# Side-chain swaps in an antibody Fv against a bacterial DUF190 protein

The target was a bacterial DUF190 domain-containing protein.

Target sequence: MENLLQAGILRIYISSTDRINQTPLSEFIVFQAKKEGIAGATVLKGILGYGASSVIHSYKFWEVSEKLPLVVELIDEENNIRSFYEKLRPQLETMKYGCLATFSKTEVLLYKPGKKKMFDV

Starting Fv, numbered sequentially along each chain: VH: QVQLVQSGAEVKKPGSSVKVSCKASGYTFSDSIIHWVRQAPGQGLEWMGEITVIFNYPDYNQRFKGRVTITADESTSTAYMELSSLRSEDTAVYYCARSSLRNPTILAIWGQGTLVTVSS VL: DIVMTQTPLSLSVTPGQPASISCRSSQSRVFFDLNDWLHWYLQKPGQSPQLLIYEASNRFSGVPDRFSGSGSGTDFTLKISRVEAEDVGVYYCMQYLKSTATFGQGTKLEIK

Structure prediction before any mutation:
Amino acid sequence: MENLLQAGILRIYISSTDRINQTPLSEFIVFQAKKEGIAGATVLKGILGYGASSVIHSYKFWEVSEKLPLVVELIDEENNIRSFYEKLRPQLETMKYGCLATFSKTEVLLYKPGKKKMFDV
Amino acid sequence: QVQLVQSGAEVKKPGSSVKVSCKASGYTFSDSIIHWVRQAPGQGLEWMGEITVIFNYPDYNQRFKGRVTITADESTSTAYMELSSLRSEDTAVYYCARSSLRNPTILAIWGQGTLVTVSS
Amino acid sequence: DIVMTQTPLSLSVTPGQPASISCRSSQSRVFFDLNDWLHWYLQKPGQSPQLLIYEASNRFSGVPDRFSGSGSGTDFTLKISRVEAEDVGVYYCMQYLKSTATFGQGTKLEIK
């Protein structure tokens, strides 16, 4: 395992209907991650699942586009991920919504930044 | 035309509070992050904090924790910065600046500045 | 706390000559770069600060092409290929990380 870079993955499990000031909680988390300097943030949409409520939420049960499981996945160096979670924790703990946050380690096999500008002709 | 227009200069006594306003025009206020940056006479720029309007969510520089309050009023497209327990070293020009949700770290538009003088 | 260190703090340049301003961050990263969070501002005498370069190397709208930015890791550079009288002012780098904007001390550019 030479030359592999160690990173942390923070996964925050929430509902698509969770809000902060009338705006999706998933968007808030992604924007806060960008402001923190987190290398990557992605919102993943679940098709079927259940959590703290033990109620099954599914796209297929005529609940189309209402309550779906979301995972906000964040990746960066472990210290940055842990620091970000500690800053986010008070907001998550004070809200009414159920929430699961997990941390895992991973190895970065490739990091290739894309270009930020359009190519000139 | 995109603009941030700040309230006028203020003279304050030590121990009092000041509340500076920043009115936005020419863009959607709800897409804004309003930052507050101060500059003491002859000194550099010091970021005080911000508010992300759509989330009604402030972030503060720890150096000002407990003394600064940043708020926003969407109905008037106006952000406010209140600094309490004023001291003479708080004499400075106070700027507001705007970044967007798309580019939250880029302070692209700046207000004209508000001089706050704290004298005994 | 993040500390942004600018060098030099003062620069006196003959019109038409190049200028170079360095900015170093106390924040290090092992593999993800920080270019997207590093910006440059110019404050002309008696004016508010104005955005000059964003995300280390992109010129803001209306900024002349004699200004360029570069860097990686902890070290960033602003260059002016040919200094003009209108370039007088104080140049600040700023890094926005950890939900905090941190400015360098500023570099005062003067004309000889």
């Amino acid at each position: 395992m030479e030359n592999l870079l160690q990173a942390g993955i923070l996964r925050i499990y929430i509902s698509s209907t969770d809000r902060i000031n009338q705006t999706p909680l998933s968007e808030f988390i992604v924007f806060q991650a960008k402001k923190e300097g987190i290398a990557g943030a992605t919102v993943l949409k679940g098709i079927l699942g259940y959590g703290a409520s033990s109620v099954i939420h599914s796209y297929k049960f005529w609940e189309v586009s209402e309550k779906l499981p979301l995972v906000v996945e964040l990746i960066d160096e472990e210290n940055n991920i842990r620091s970000f979670y500690e800053k986010l924790r008070p907001q998550l703990e004070t809200m009414k919504y159920g929430c699961l946050a997990t941390f895992s380690k991973t190895e970065v096999l490739l990091y290739k930044p894309g270009k930020k500008k359009m190519f000139d002709v | 035309q995109v603009q941030l227009v700040q309230s006028g200069a203020e003279v304050k006594k030590p121990g009092s509070s000041v509340k500076v306003s920043c009115k936005a025009s020419g863009y959607t206020f709800s897409d804004s992050i309003i930052h507050w940056v101060r500059q003491a006479p002859g000194q550099g720029l010091e970021w005080m904090g911000e508010i992300t309007v759509i989330f009604n969510y402030p972030d503060y520089n720890q150096r000002f924790k407990g003394r600064v309050t940043i708020t926003a009023d969407e109905s008037t497209s106006t952000a406010y910065m209140e600094l309490s327990s004023l001291r003479s070293e708080d004499t400075a020009v106070y700027y507001c600046a705007r970044s967007s949700l798309r580019n939250p770290t880029i302070l692209a538009i700046w207000g004209q500045g508000t001089l706050v003088t704290v004298s005994s | 706390d993040i500390v942004m260190t600018q060098t030099p703090l003062s620069l006196s340049v003959t019109p038409g000559q190049p200028a170079s301003i360095s900015c170093r961050s106390s924040q290090s990263r092992v593999f993800f770069d920080l270019n997207d969070w590093l910006h440059w501002y110019l404050q002309k005498p008696g004016q508010s600060p104005q955005l000059l370069i964003y995300e280390a190397s992109n010129r803001f709208s209306g900024v002349p092409d004699r200004f360029s930015g570069s860097g990686s890791g902890t070290d960033f550079t602003l260059k002016i290929s040919r200094v003009e009288a209108e370039d007088v002012g104080v140049y600040y780098c700023m890094q926005y990380l950890k939900s905090t904007a941190t400015f360098g001390q500023g570099t005062k550019l003067e004309i000889k």

All structures and binding outcomes described here were computed, and none was measured.

## Trial 1: VH Ile54Leu

The VH Ile54Leu swap in CDR-H2 left predicted binding about the same. Both residues lay against target Thr23 and made a backbone hydrogen bond to target Asn21. A backbone bond needs no particular side chain, which may explain why these similarly sized hydrophobic residues were interchangeable. The starting design remained the parent sequence.

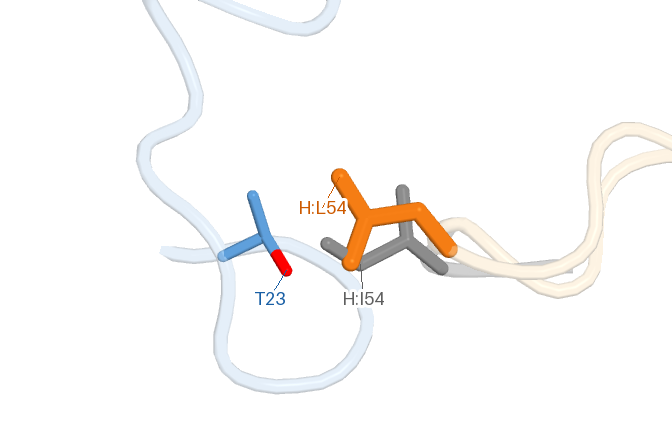
VH Ile54Leu beside target Thr23, with the old side chain in gray, the new one in orange and the target in blue. These views use one predicted model apiece and draw its polar contacts as dashes; some don't hold up in repeat predictions, and the text doesn't count them.

## Trial 2: VH Phe55Met

With VH Phe55Met, also in CDR-H2, the Fv was predicted to bind about as tightly as before. The phenylalanine ring had spread across target Ile20, Thr23, Glu27, Phe28 and Phe31, whereas methionine reached only Ile20 and Phe28. VH Tyr57 also lost touch with target Phe28 and Gln32. Gains elsewhere, including a salt bridge from VH Arg102 to target Asp120, may have compensated. Phenylalanine stayed.

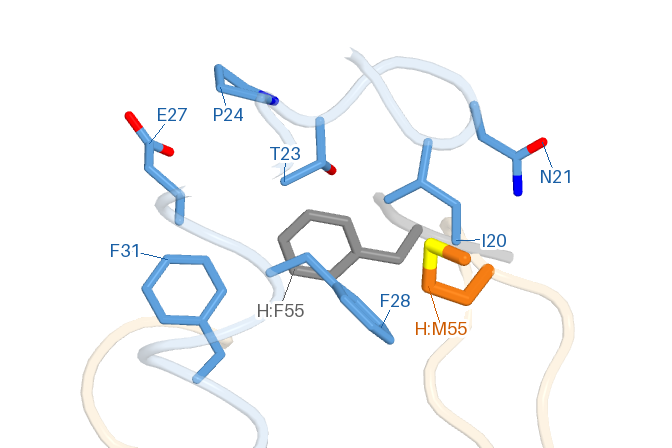
VH Phe55Met among target Ile20, Thr23, Glu27, Phe28 and Phe31.

## Trial 3: VH Ser30Arg

The VH Ser30Arg variant, altered in CDR-H1, was predicted to bind more tightly. Serine had made no lasting contact with the target, while the longer arginine grazed target Asn21 and Thr23. Elsewhere, VL Phe32 came to rest against target Glu77. Arginine's reach toward a polar target loop plausibly helped, although such light contact is only a partial explanation. This variant became the parent sequence.

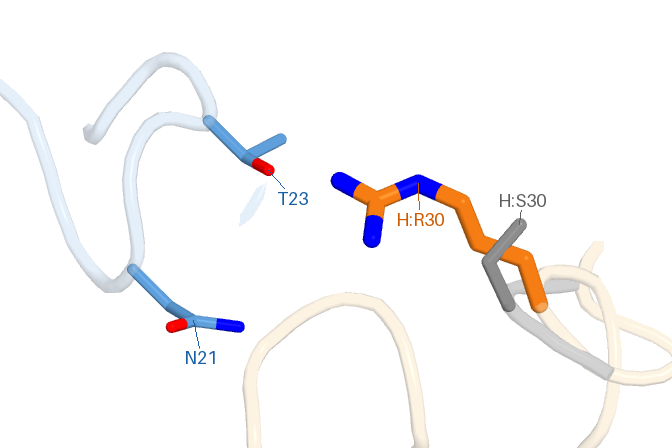
VH Ser30Arg with target Asn21 and Thr23.

## Trial 4: VL Lys98Arg

In CDR-L3, VL Lys98Arg made no appreciable difference to predicted binding. Arginine preserved the packing and backbone pairing with target Glu36, but lost the backbone hydrogen bonds to target Lys35 and Lys87. It added a hydrogen bond to target Ser83 while bringing its positive charge near that of Lys87. Gains and costs may have cancelled, and lysine was retained.

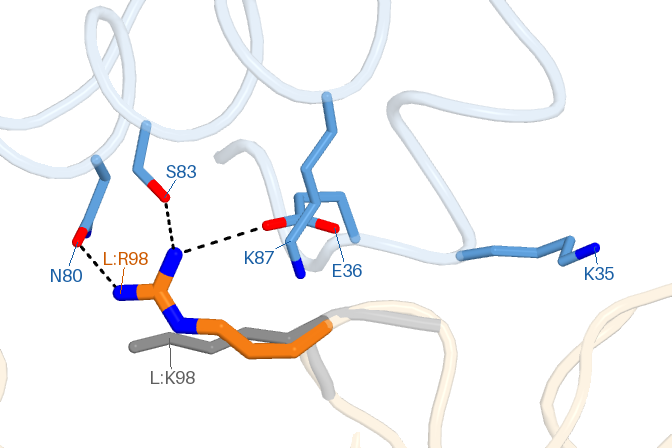
VL Lys98Arg with target Lys35, Glu36, Asn80, Ser83 and Lys87.

## Trial 5: VH Phe55Tyr

VH Phe55Tyr was predicted to bind much like the parent sequence. Tyrosine still covered target Ile20, Thr23, Phe28 and Phe31, though no longer Glu27, and VH Arg102 lost contact with target Phe119. This largely hydrophobic patch seemed to accept either aromatic ring, as it had methionine, with no evident use for an extra hydroxyl. The swap was set aside.

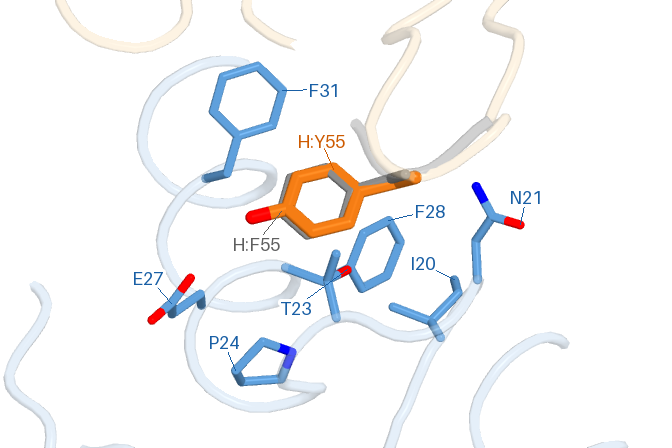
VH Phe55Tyr among target Ile20, Thr23, Glu27, Phe28 and Phe31.

## Trial 6: VH Glu50Gln

Predicted affinity held steady after VH Glu50Gln in CDR-H2. Glutamate had formed a salt bridge with target Lys35, which neutral glutamine only brushed. VH Thr52 gained a hydrogen bond to that lysine, while both it and VH Ile33 lost contact with target Phe31. The lysine still had an acidic partner in VH Asp59, which may have softened the loss of charge. Glutamate was kept.

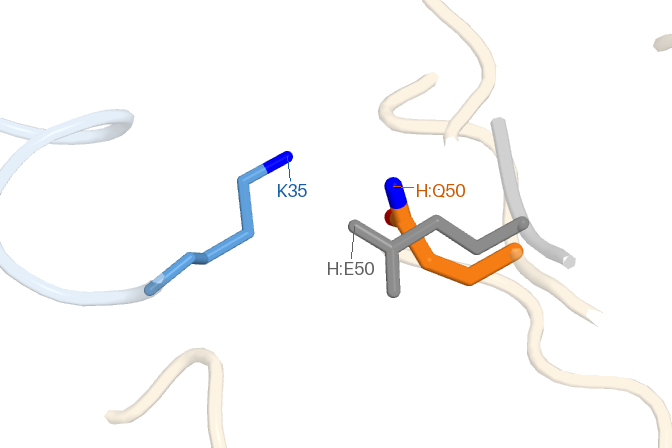
VH Glu50Gln beside target Lys35.

## Trial 7: VH Leu101Phe

The CDR-H3 swap VH Leu101Phe was predicted to bind neither more tightly nor more weakly. Like leucine, the new ring leaned on target Phe31 and found no further partner. VL Trp37 gained contact with target Lys34, but hydrogen bonds from VL Arg29 to target Gly37 and from VL Lys98 to target Lys87 disappeared. An aromatic pairing offered no apparent net advantage, and leucine remained.

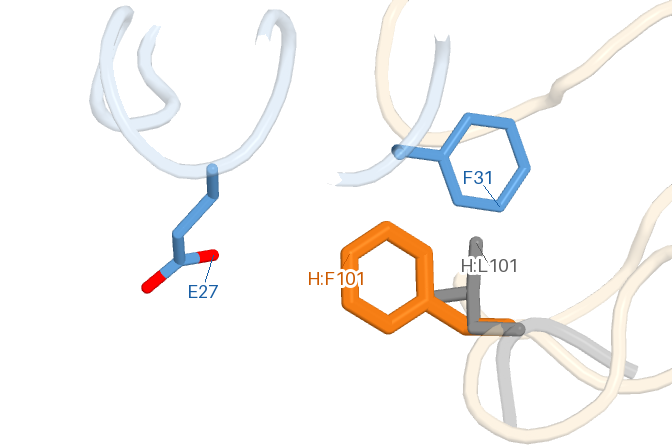
VH Leu101Phe with target Glu27 and Phe31.

## Trial 8: VL Tyr54Ala

VL Tyr54Ala, in CDR-L2, left modelled binding essentially unchanged. Tyrosine had touched Met118 and Val121 in the target's C-terminal tail, whereas alanine met target Phe119. Surrounding contacts reshuffled: target Val121, for example, lost VH Ile106 and gained VH Ile109. The tail appeared able to settle in different ways, which could explain why a large ring was dispensable. The parent sequence kept tyrosine.

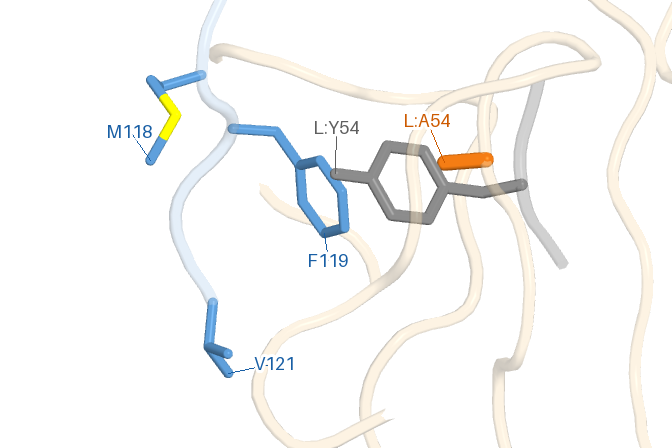
VL Tyr54Ala with target Met118, Phe119 and Val121.

## Trial 9: VH Leu101Trp

An Fv carrying VH Leu101Trp was predicted to bind about as well as the parent sequence. Even the bulky indole engaged only target Phe31. VL Trp37 picked up target Ile38, while other contacts lapsed, including the hydrogen bond from VL Arg29 to target Gly37. Leucine, phenylalanine and tryptophan thus fared alike, suggesting that leucine already supplied enough hydrophobic surface. The swap was not adopted.

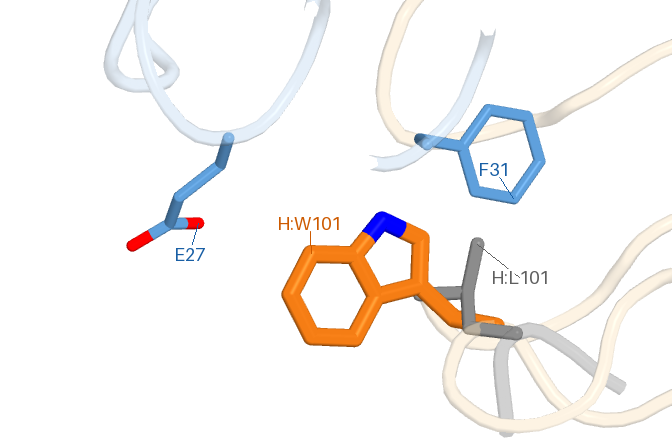
VH Leu101Trp with target Glu27 and Phe31.

## Trial 10: VH Ile106Ala

VH Ile106Ala in CDR-H3 had little effect on predicted affinity. Isoleucine had rested against target Val121, while alanine had no persistent partner. Meanwhile, VL Asp36 formed a salt bridge with target Lys34, and VL Trp37 gained contact with target Lys34 and Ile38. Either these offset the loss, or touching the target's terminal residue was worth little. Isoleucine stayed.

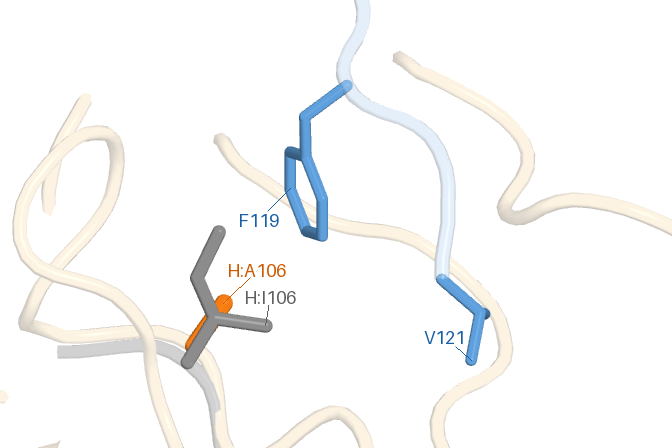
VH Ile106Ala with target Phe119 and Val121.

## Trial 11: VL Phe60Gly

After the framework swap VL Phe60Gly, computed binding was about the same. Removing the ring ended its contact with target Val121, which also parted from VH Ile106, and VL Phe32 lost target Glu77. No new contacts appeared, strengthening the inference that the tip of the target's tail contributed little. The parent sequence was unchanged.

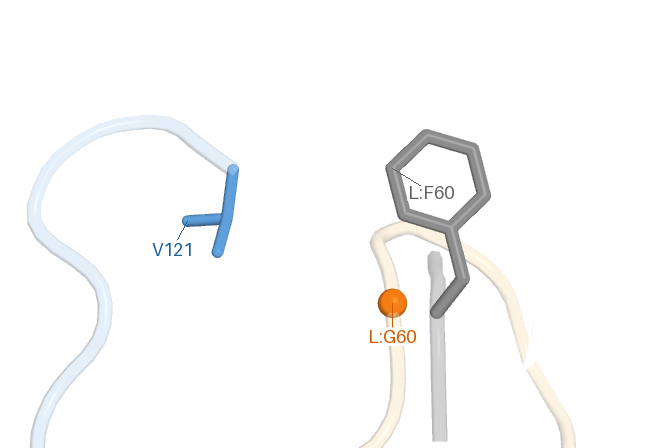
VL Phe60Gly beside target Val121.

## Trial 12: VH Glu50Val

The VH Glu50Val variant was predicted to match the parent sequence in affinity. Valine gave up the salt bridge to target Lys35 and made no stable target contact of its own. As with glutamine, VH Thr52 hydrogen-bonded to that lysine, and VL Trp37 met target Lys34 and Ile38. Some CDR-H3 contacts with the target's tail fell away. Even a nonpolar residue seemed acceptable here, but it was not carried forward.

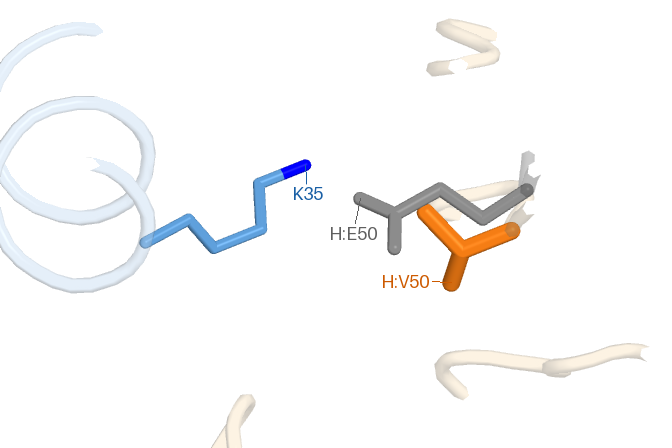
VH Glu50Val beside target Lys35.

## Trial 13: VL Val30Leu

In CDR-L1, VL Val30Leu produced no clear shift in predicted binding. Both residues sat against target Glu77 and hydrogen-bonded to it through their backbone. Elsewhere, VL Trp37 gained target Lys34, and some contacts with the target's tail were lost. The extra carbon apparently added nothing to an interaction that relied partly on the main chain. Valine was retained.

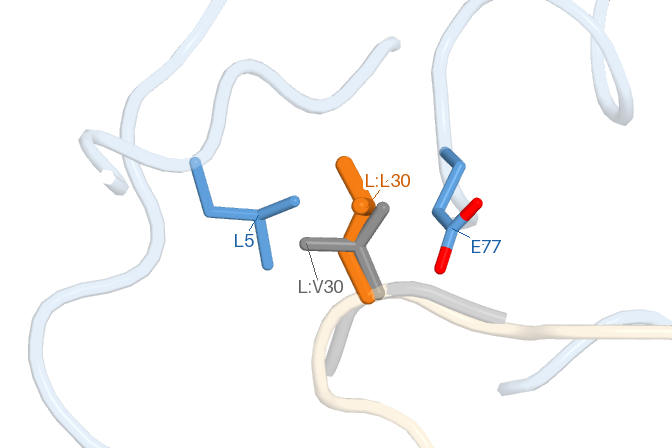
VL Val30Leu with target Leu5 and Glu77.

## Trial 14: VH Thr52Ile

With VH Thr52Ile in CDR-H2, the Fv was predicted to bind more weakly. Threonine had nestled against target Phe31, but isoleucine met target Lys35 instead. VH Ile33, Asn56 and Tyr57 lost their respective contacts with target Phe31, Asn21 and Gln32, although VL Trp37 gained target Lys34 and Ile38.

Each of these losses had been tolerated in another trial, so none alone explained the result. Perhaps the larger side chain unsettled them together, while also removing a hydroxyl that could bond to the lysine. Threonine was kept.

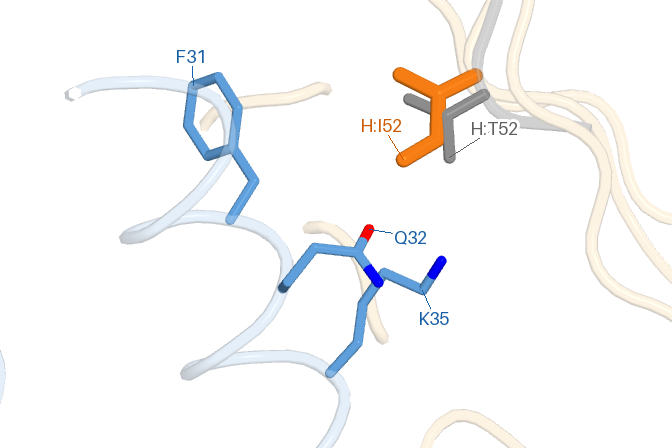
VH Thr52Ile with target Phe31, Gln32 and Lys35.

## Trial 15: VH Glu50Ser

VH Glu50Ser left expected affinity roughly where it was. Serine made no steady contact in place of the salt bridge to target Lys35, and VL Trp37 again gained target Lys34 and Ile38. This time VH Thr52 gained no hydrogen bond, so that bond could not explain the tolerance of every replacement. The remaining salt bridge from VH Asp59, or the added VL Trp37 packing, fitted the pattern better. Glutamate remained.

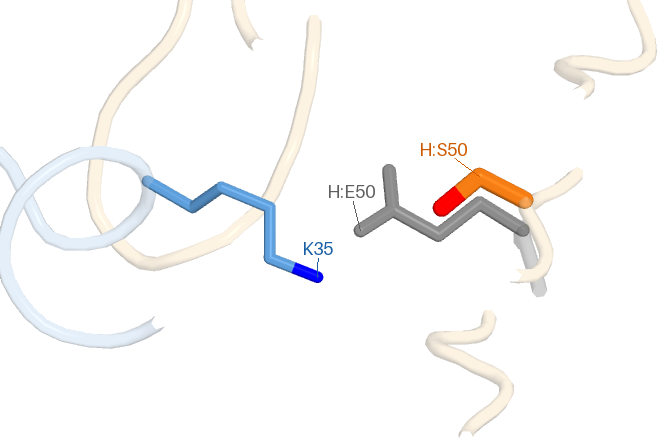
VH Glu50Ser beside target Lys35.

## Trial 16: VL Asn35Asp

The CDR-L1 swap VL Asn35Asp gave an Fv predicted to bind more tightly. Neither residue held a lasting contact with the target. VL Phe31 gained target Asp76, VL Phe32 lost target Asp76 and Glu77, and VH Pro104 lost target Lys34.

These contacts did not explain the gain. One possibility was longer-range attraction between the new negative charge and the target's nearby run of Lys115, Lys116 and Lys117. The swap joined VH Ser30Arg in the parent sequence.

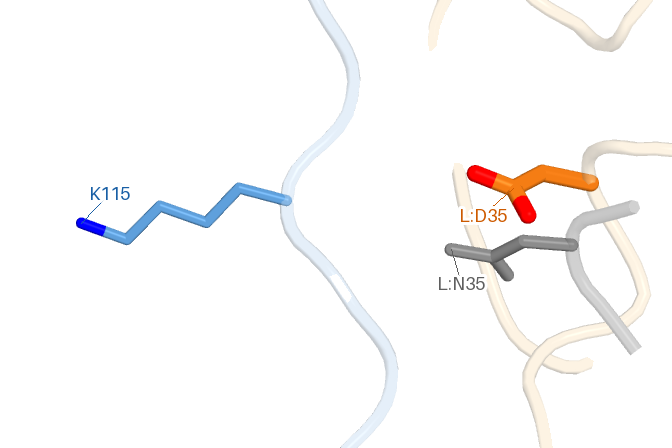
VL Asn35Asp with target Lys115.

## Trial 17: VH Pro104Phe

VH Pro104Phe, in CDR-H3, was predicted to bind more tightly than the parent sequence. Proline had touched only target Phe31 in that parent, whereas phenylalanine spanned target Phe31, Lys34 and Lys35. New hydrogen bonds also linked VH Glu74 to target Asn21 and VL Arg29 to the backbone of target Glu36.

Lysine carries its charge at the end of a hydrocarbon stem, so a ring can lie along that stem while also meeting an aromatic neighbor. Broader coverage of this helix face probably helped, though freeing the loop from proline's constraint may also have mattered. The swap was carried forward.

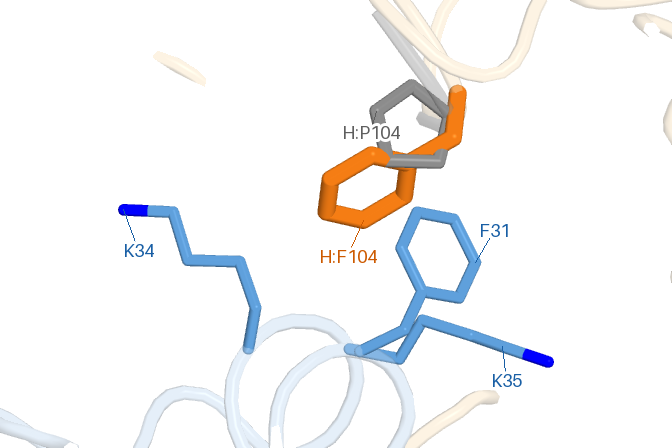
VH Pro104Phe with target Phe31, Lys34 and Lys35.

## The resulting design

The best design combined VH Ser30Arg, VH Pro104Phe and VL Asn35Asp. It was predicted to bind far more tightly than the starting Fv, with a confidently modelled interface.

Final sequence: VH: QVQLVQSGAEVKKPGSSVKVSCKASGYTFRDSIIHWVRQAPGQGLEWMGEITVIFNYPDYNQRFKGRVTITADESTSTAYMELSSLRSEDTAVYYCARSSLRNFTILAIWGQGTLVTVSS VL: DIVMTQTPLSLSVTPGQPASISCRSSQSRVFFDLDDWLHWYLQKPGQSPQLLIYEASNRFSGVPDRFSGSGSGTDFTLKISRVEAEDVGVYYCMQYLKSTATFGQGTKLEIK

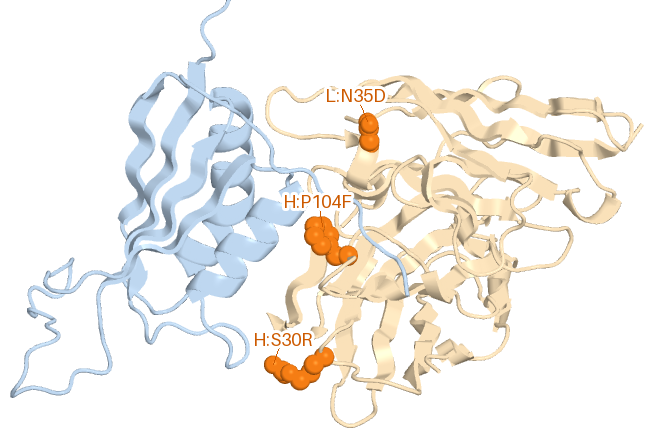
The whole final complex, with the target in pale blue, the Fv in pale orange and the side chains that differ from the start as orange spheres.

## What this target wants from a binder

The predictions favored hydrophobic coverage of the target helix bearing Phe28, Phe31, Lys34 and Lys35. VH Ile33, Thr52, Phe55, Leu101 and Phe104 gathered around target Phe31. An aromatic ring helped at VH position 104, where it reached more of the helix, while VH positions 55 and 101 accepted every largely hydrophobic replacement tried. VH position 52 preferred small, polar threonine to isoleucine.

Target Lys35 was a polar hub, meeting VH Glu50, Thr52 and Asp59 and the backbone of VL Lys98 and Ser99, although the charge at VH position 50 was dispensable. In CDR-L1, VL Arg29 paired with target Asp76, VL Val30 bonded to target Glu77, and VL Phe31 covered a patch including target Leu5, Val108 and Tyr111. VH Asp59, VL Arg29 and VL Phe31 were never swapped, so their importance rested on modelled contacts alone.

At the edges, the predictions favored a long, polar arginine at VH position 30, which hydrogen-bonded to target Thr23 in the final model, and an acidic residue at VL position 35. They argued against isoleucine at VH position 52, and gave no reason to add bulk that reaches no new surface or to chase contacts with the tip of the target's tail.